Client: How does a binder cover a site where aromatic rings, cysteine-rich loops and charged side chains sit side by side? The target is a bacterial 4Fe-4S ferredoxin, an iron-sulfur binding domain protein.

Target sequence: MKYWRIPLDTDQIQVSKGIVYILEERCKGCGFCIEFCPRDVLEMARHYNVKGYHPPRVKKPEDCVNCHYCETICPDFAIYSVEAPAEPKPSEL

Starting minibinder: GFEDYKNYSYEDMRKFLKMALKELGGSIRLLMRQIRELKREMMKYGFSKDNYKKYFEIAERLANKYRPSSRAAKEALYYTLMARYNALNQ

The predicted pose of the binder on its target:
């Protein structure tokens, strides 16, 4: 009795497990992907990338739900996710 | 106009993204939808400095579509645009 449907919304969060991939060389250390991840999957790495920034790293890979918020918010196209255990899809880059 | 947003820092962008989230009732989903739509529209023209005036017009149109009087939605879309501009100027 407590079920609500939103049948026309095509941009809802996918409810699958995801794997996050990070293109560290593109990252400029803004931290947005970390801050806006709804599952707290990411943290700032302690190492520097080739540009001198701390990129994100995956701290809780099991919590990723492949919502694509990290790639949506990233200003530098430095992070994306794919459905686990699938290989990365080219269209997500 | 566009020149007013040209040199915003990531810290400024974070503040406006948080303001936009608050005005959207805390809905990260709605915020991401707006940003995704902006990115999709920008990609139709290609990611280029020559298209930044068009991107600004797109951001203005999308901000007015969702919240005609919403400053935070407008600012979130402008910050997404400025992040892309900064990526081109690195």
């Amino acid at each position: 009795m407590k079920y609500w449907r939103i049948p026309l919304d095509t941009d809802q969060i996918q409810v699958s497990k995801g794997i996050v991939y990070i293109l560290e060389e593109r990252c400029k250390g803004c931290g947005f992907c970390i801050e806006f991840c709804p599952r707290d999957v990411l943290e700032m790495a302690r190492h520097y990338n080739v540009k001198g920034y701390h990129p994100p790293r995956v701290k809780k890979p099991e919590d990723c739900v492949n919502c694509h918020y990290c790639e949506t918010i990233c200003p530098d196209f430095a992070i994306y996710s794919v459905e686990a255990p699938a290989e990365p899809k080219p269209s997500e880059l | 106009g566009f020149e007013d947003y040209k040199n915003y820092s990531y810290e400024d962008m974070r503040k406006f993204l948080k303001m936009a989230l608050k005005e959207l009732g805390g809905s990260i989903r709605l915020l991401m939808r707006q940003i995704r739509e902006l990115k999709r529209e920008m990609m139709k023209y290609g990611f280029s400095k020559d298209n930044y005036k068009k991107y600004f017009e797109i951001a203005e149109r999308l901000a007015n579509k969702y919240r005609p009087s919403s400053r935070a939605a407008k600012e979130a879309l402008y910050y997404t645009l400025m992040a892309r501009y900064n990526a081109l100027n690195q």

Consultant: The structures and binding effects here all come from computation, not measurement. Binder helix 1 lays Y10 against target K28, C30, F32 and P75, while its R14 and K18 pair with target E35. Binder L17 and M32 meet target F36 and I73, and helix 4 reaches target P75 and F77. Each candidate is made from, and compared with, the best design so far, the incumbent.

Client: What does R29N do in binder helix 2?

Consultant: It is predicted to be harmless, with no gain. Arginine only grazes target D11 and Y69. Asparagine hydrogen-bonds to that tyrosine, but to no evident benefit, so the starting design stays.

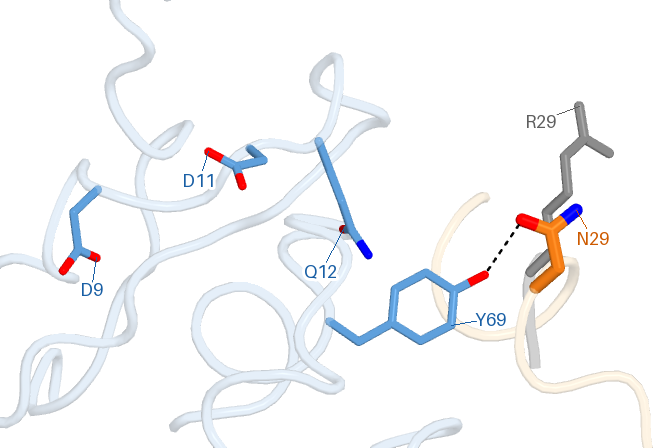
R29N near target D11 and Y69, with the old side chain gray, the new one orange and target residues blue. Only one of the repeated predictions is pictured each time, with dashes for its possible hydrogen bonds; a bond that most other predictions lack is treated as absent in the text.

Client: And R29K?

Consultant: Predicted binding is about the same. Lysine skims target D11, Q12 and Y69, while binder L31 loses contact with target F36. Position 29 seems peripheral, and arginine remains.

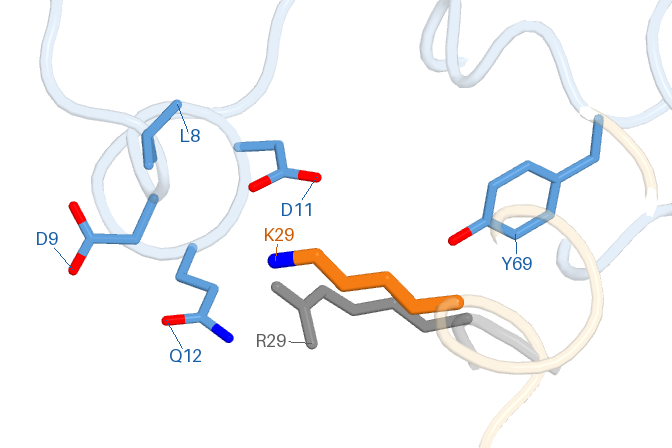
R29K beside target D11, Q12 and Y69.

Client: What about K18E, I35L and R84T together?

Consultant: That is a predicted loss. In helix 1, a salt bridge to target E35 gives way to neighboring negative charges, which probably repel. Binder L35, in helix 2, only brushes target T72, where isoleucine rests firmly, though binder T84 retains contact with target F77. No single change can be blamed.

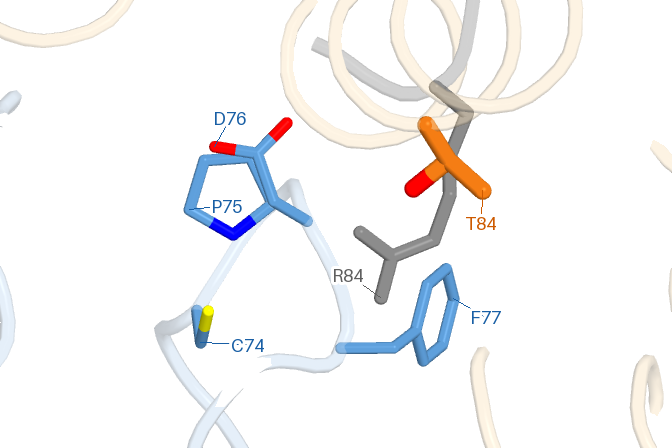
R84T with target P75, D76 and F77.

Client: How does Q90E fare, at the binder's C-terminus?

Consultant: The modelled interaction gets stronger. Glutamine merely lies against target K28, whereas glutamate forms salt bridges with target K28 and K51. Complementary charge is the likely reason, even though binder K39 loses a hydrogen bond to the backbone of target E71. This candidate becomes the incumbent.

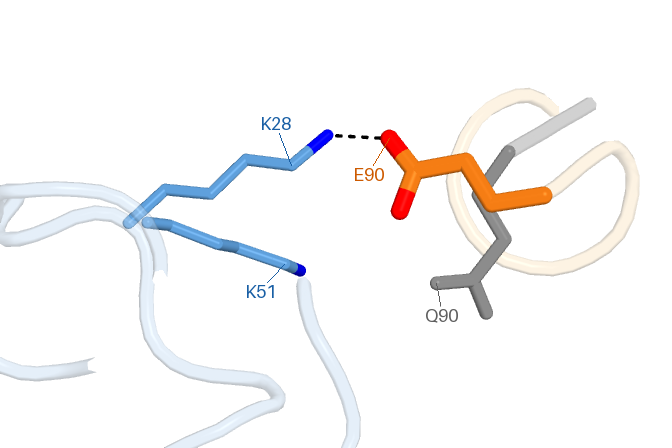
Q90E near target K28 and K51, with the old binder laid onto the new pose.

Client: What comes of R14E, L21F and K39Q?

Consultant: A large predicted loss. Binder R14 hydrogen-bonds to the backbone of target C30 and pairs with target E35; glutamate does neither, keeping only contact with target F32. Binder positions 21 and 39 have at most marginal contacts before or after, so the charge reversal is the main suspect, though it is not isolated.

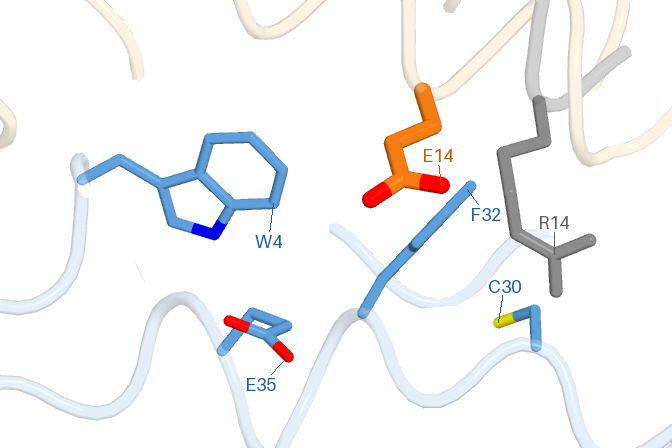
R14E with target C30, F32 and E35.

Client: And I35V, R84K and E90K?

Consultant: This candidate is inferior by the score. In the incumbent, R84 of helix 4 bonds to the backbone of target T72 and lies across target P75 and F77; lysine finds no stable contact. Binder K90 forfeits the salt bridges and may be repelled by the target's lysines. Binder V35 still meets target T72, which points toward the other changes.

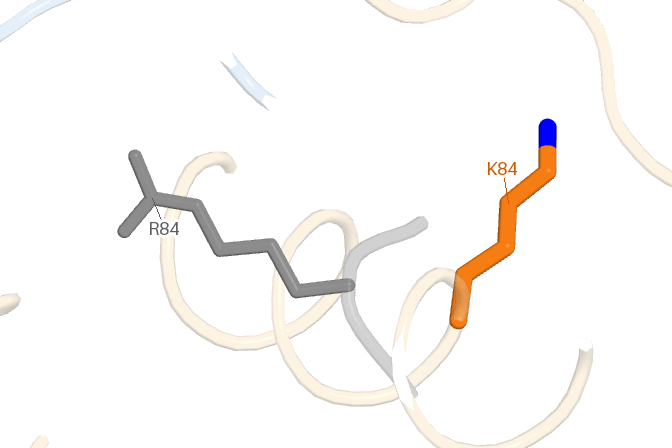
R84K, with the old binder laid onto the new pose and no target residue near enough to draw.

Client: What happens with Y10Q, K18E and L31I?

Consultant: Predicted binding is far weaker. Binder Y10 spreads its ring over target K28, C30 and P75 and hydrogen-bonds to target D76. Glutamine reaches target C30 and the K28 backbone but abandons the rest. Binder position 18 also loses its salt bridge to target E35, and position 31 its contact with target F36, so the damage may be shared.

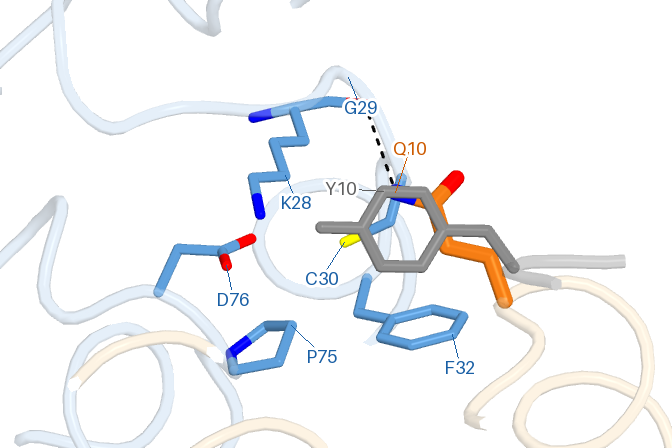
Y10Q among target K28, C30, P75 and D76.

Client: How about Y52L in helix 3, with T80L and L81A in helix 4?

Consultant: The modelled interaction is essentially unchanged. None of the old side chains engages the target consistently, and of the new ones only L80 brushes it, at target I73. The Q90E design remains the incumbent.

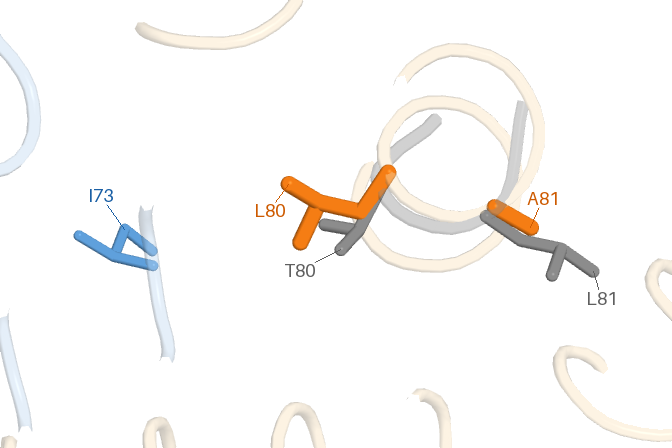
T80L and L81A with target I73.

Client: What follows from Y10W, R29L and R84E?

Consultant: The modelled interaction gets much weaker. The binder can no longer be placed reliably on the target, so its new contacts are unknown. Tryptophan may fit poorly where tyrosine lies on target C30 and P75 and bonds to target D76. Glutamate cannot donate the hydrogen bond that binder R84 gives the backbone of target T72. Both are plausible causes, more so than replacing binder R29, which only grazes target Y69.

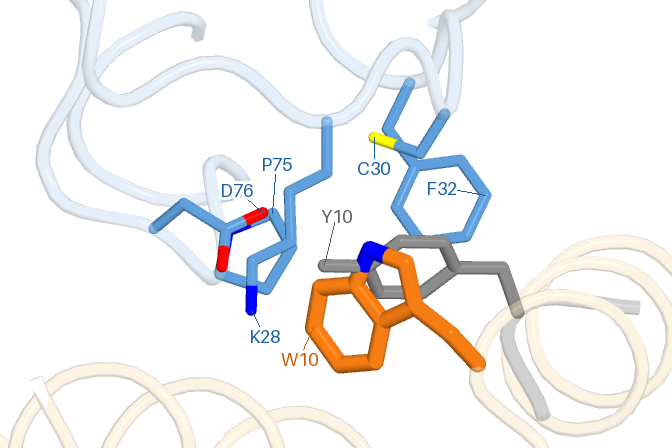
Y10W near target K28, C30, P75 and D76, with the candidate laid onto the earlier design's pose.

Client: And L17F, R71K and T80L?

Consultant: Together they bring a predicted gain. Binder F17, in helix 1, meets target F32, F36 and I73, as leucine does, but its ring may fill this aromatic patch better. Binder L80 now rests on target P75, and binder R84 adds a bond to the backbone of target E71. Binder position 71 stays out of the interface. The credit cannot be divided, and all three changes carry forward.

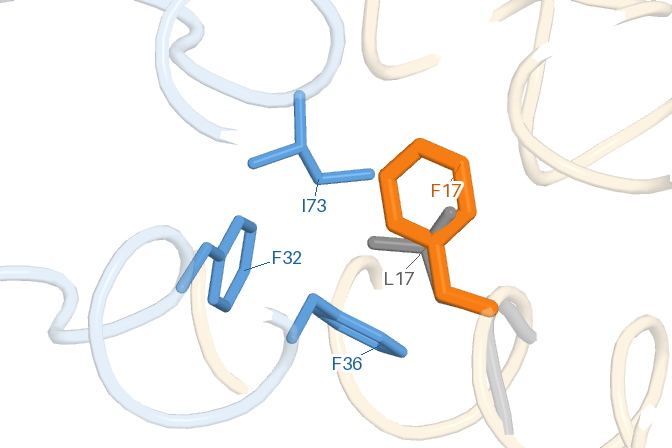
L17F with target F32, F36 and I73.

Client: What does A87Y do in helix 4?

Consultant: It is predicted to be harmful. Alanine sits against target F77; tyrosine keeps that contact and adds packing and a hydrogen bond with target R26. Those added contacts do not explain the loss, and alanine stays.

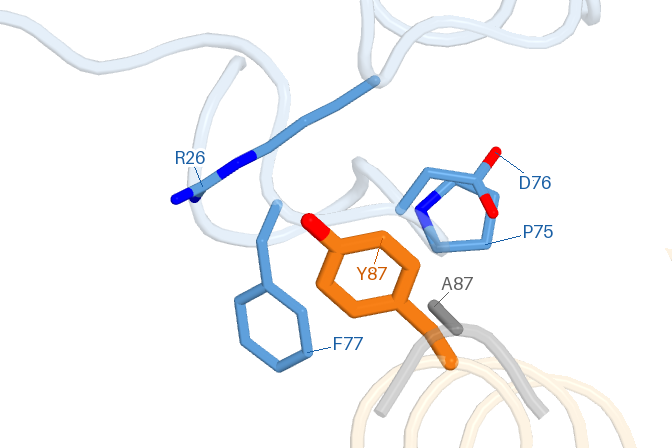
A87Y with target R26 and F77.

Client: And A83W, a turn earlier on that helix?

Consultant: That candidate is far inferior by the score. Alanine lies directly against target P75. Tryptophan also touches the proline and gains a hydrogen bond to target D76, so the contacts alone do not account for the result. Perhaps the helix passes so close to the target loop that a large ring strains the fit.

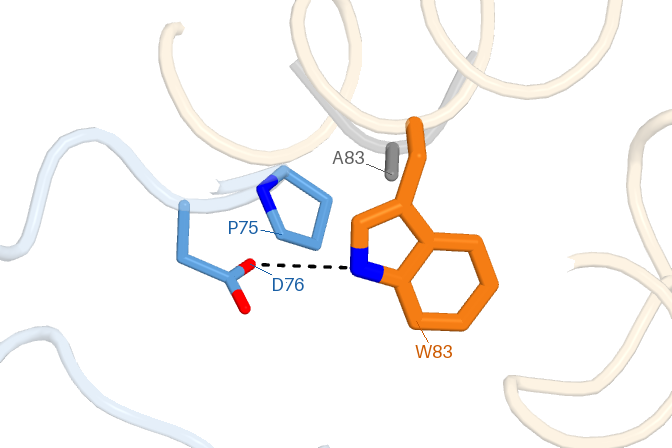
A83W beside target P75 and D76.

Client: How does R84K fare on its own?

Consultant: Predicted binding is weaker. Arginine hydrogen-bonds to the backbone of target E71, T72 and C74. Lysine still lies across target P75 and F77 but keeps only the bond to C74. Since the charge is conserved, the likely difference is arginine's broad guanidinium group, which can reach several backbone carbonyls at once.

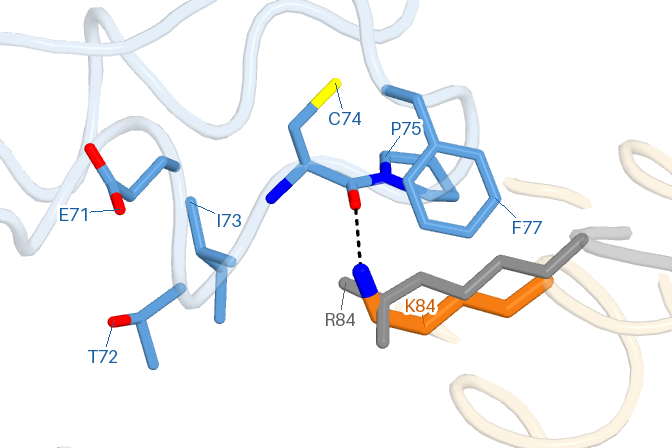
R84K with target E71, T72, C74, P75 and F77.

Client: What about R36L, M43L and A83M?

Consultant: The predicted loss is large. In helix 2, binder R36 rests on target T72, whereas leucine meets target I6 and P7 instead; position 43 makes no lasting contact either way. Binder M83 still touches target P75. Extra bulk there would fit the A83W result, but the other changes may contribute.

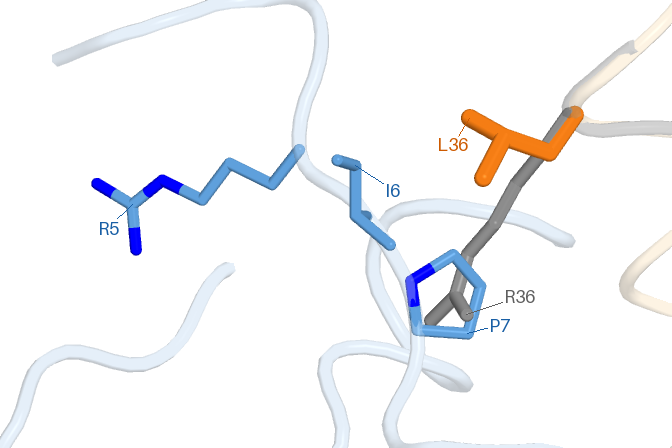
R36L near target R5, I6 and P7, with the old binder laid onto the new pose.

Client: What happens with Y8F, F17I and I35L?

Consultant: The modelled interaction gets weaker. Binder I17 keeps target F32 and F36 but no longer reaches target I73, which suggests that it fills the patch less well. Binder position 8, in a loop, loses a faint touch on target K28, while L35 still meets target T72. A new contact between binder F47 and target F77 does not make up the difference, and no change is isolated.

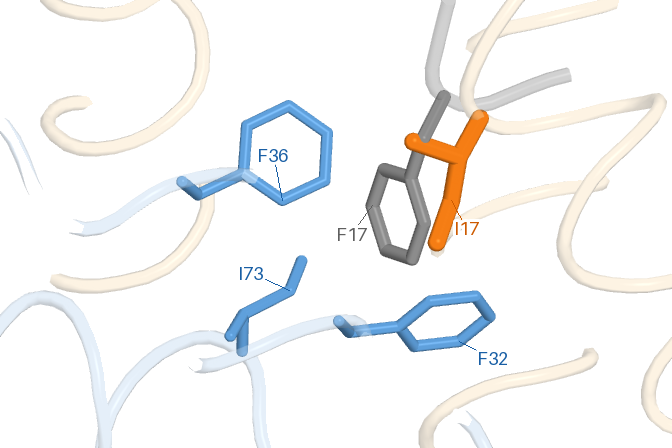
F17I with target F32, F36 and I73.

Client: And S27W, in the loop before helix 2?

Consultant: It is predicted to be very harmful. Neither serine nor tryptophan holds a contact with the target, so the contacts offer no explanation. A disturbance of the binder's own turn is possible, but that is a guess.

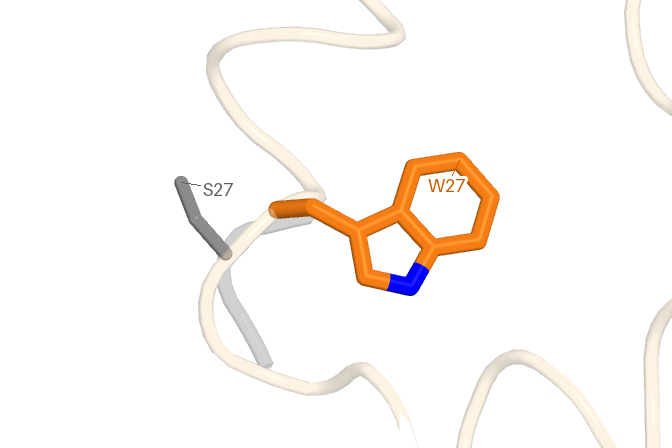
S27W, with the old binder laid onto the new pose and no target residue near enough to draw.

Client: What comes of Q34M, K39R and E90Q?

Consultant: This candidate is superior by the score and becomes the incumbent. In helix 2, binder R39 forms a salt bridge with target E71, where lysine has no consistent partner. Binder Q90 trades the salt bridges to target K28 and K51 for a hydrogen bond to K28, and position 34 stays clear of the target. The new salt bridge is the likeliest source of the gain, though it is not tested alone.

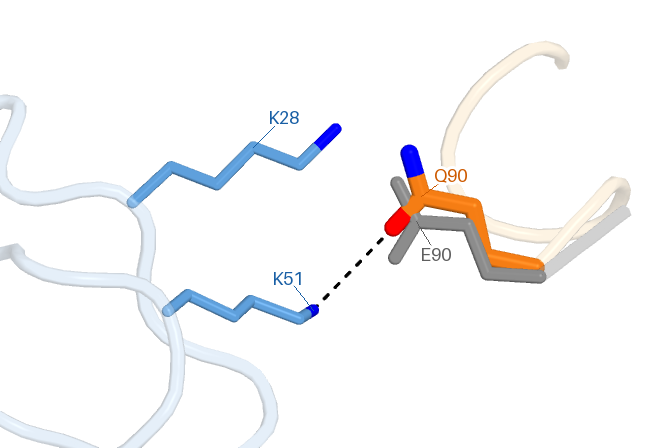
E90Q with target K28 and K51.

Client: Which design is best overall?

Consultant: That last candidate. Its predicted binding is far stronger than that of the start, and its interface is modelled with confidence. It carries L17F, Q34M, K39R, R71K and T80L, with position 90 back at its original glutamine.

Final sequence: GFEDYKNYSYEDMRKFFKMALKELGGSIRLLMRMIRELRREMMKYGFSKDNYKKYFEIAERLANKYRPSSKAAKEALYYLLMARYNALNQ

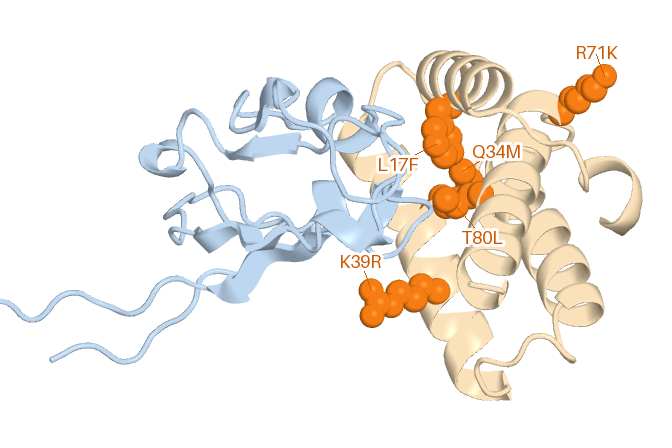
The whole final complex, with the target pale blue, the binder pale orange and the side chains that differ from the start as orange spheres.

Client: So what does this target want from a binder?

Consultant: The predictions favor a hydrophobic center, with binder F17 and M32 together covering target F32, F36, Y69 and I73, and binder M13 and L80 against target P75. Around it they favor tyrosine at binder position 10, to lie on the target's loops and bond to D76, and arginine at 84, to engage the target backbone in a way lysine does not match. Positive side chains suit the acidic edges: binder R14 and K18 face target E35, and binder R39 faces target E71. Near target K28 and K51, glutamate at binder position 90 is favored as a single change, though glutamine serves in the best design.

The predictions disfavor large side chains at binder positions 83 and 87, and tryptophan at 27, so an added hydrogen bond or a remote location is no assurance. They also argue against acids at 14, 18 or 84 and lysine at 90, although that evidence comes from combined changes.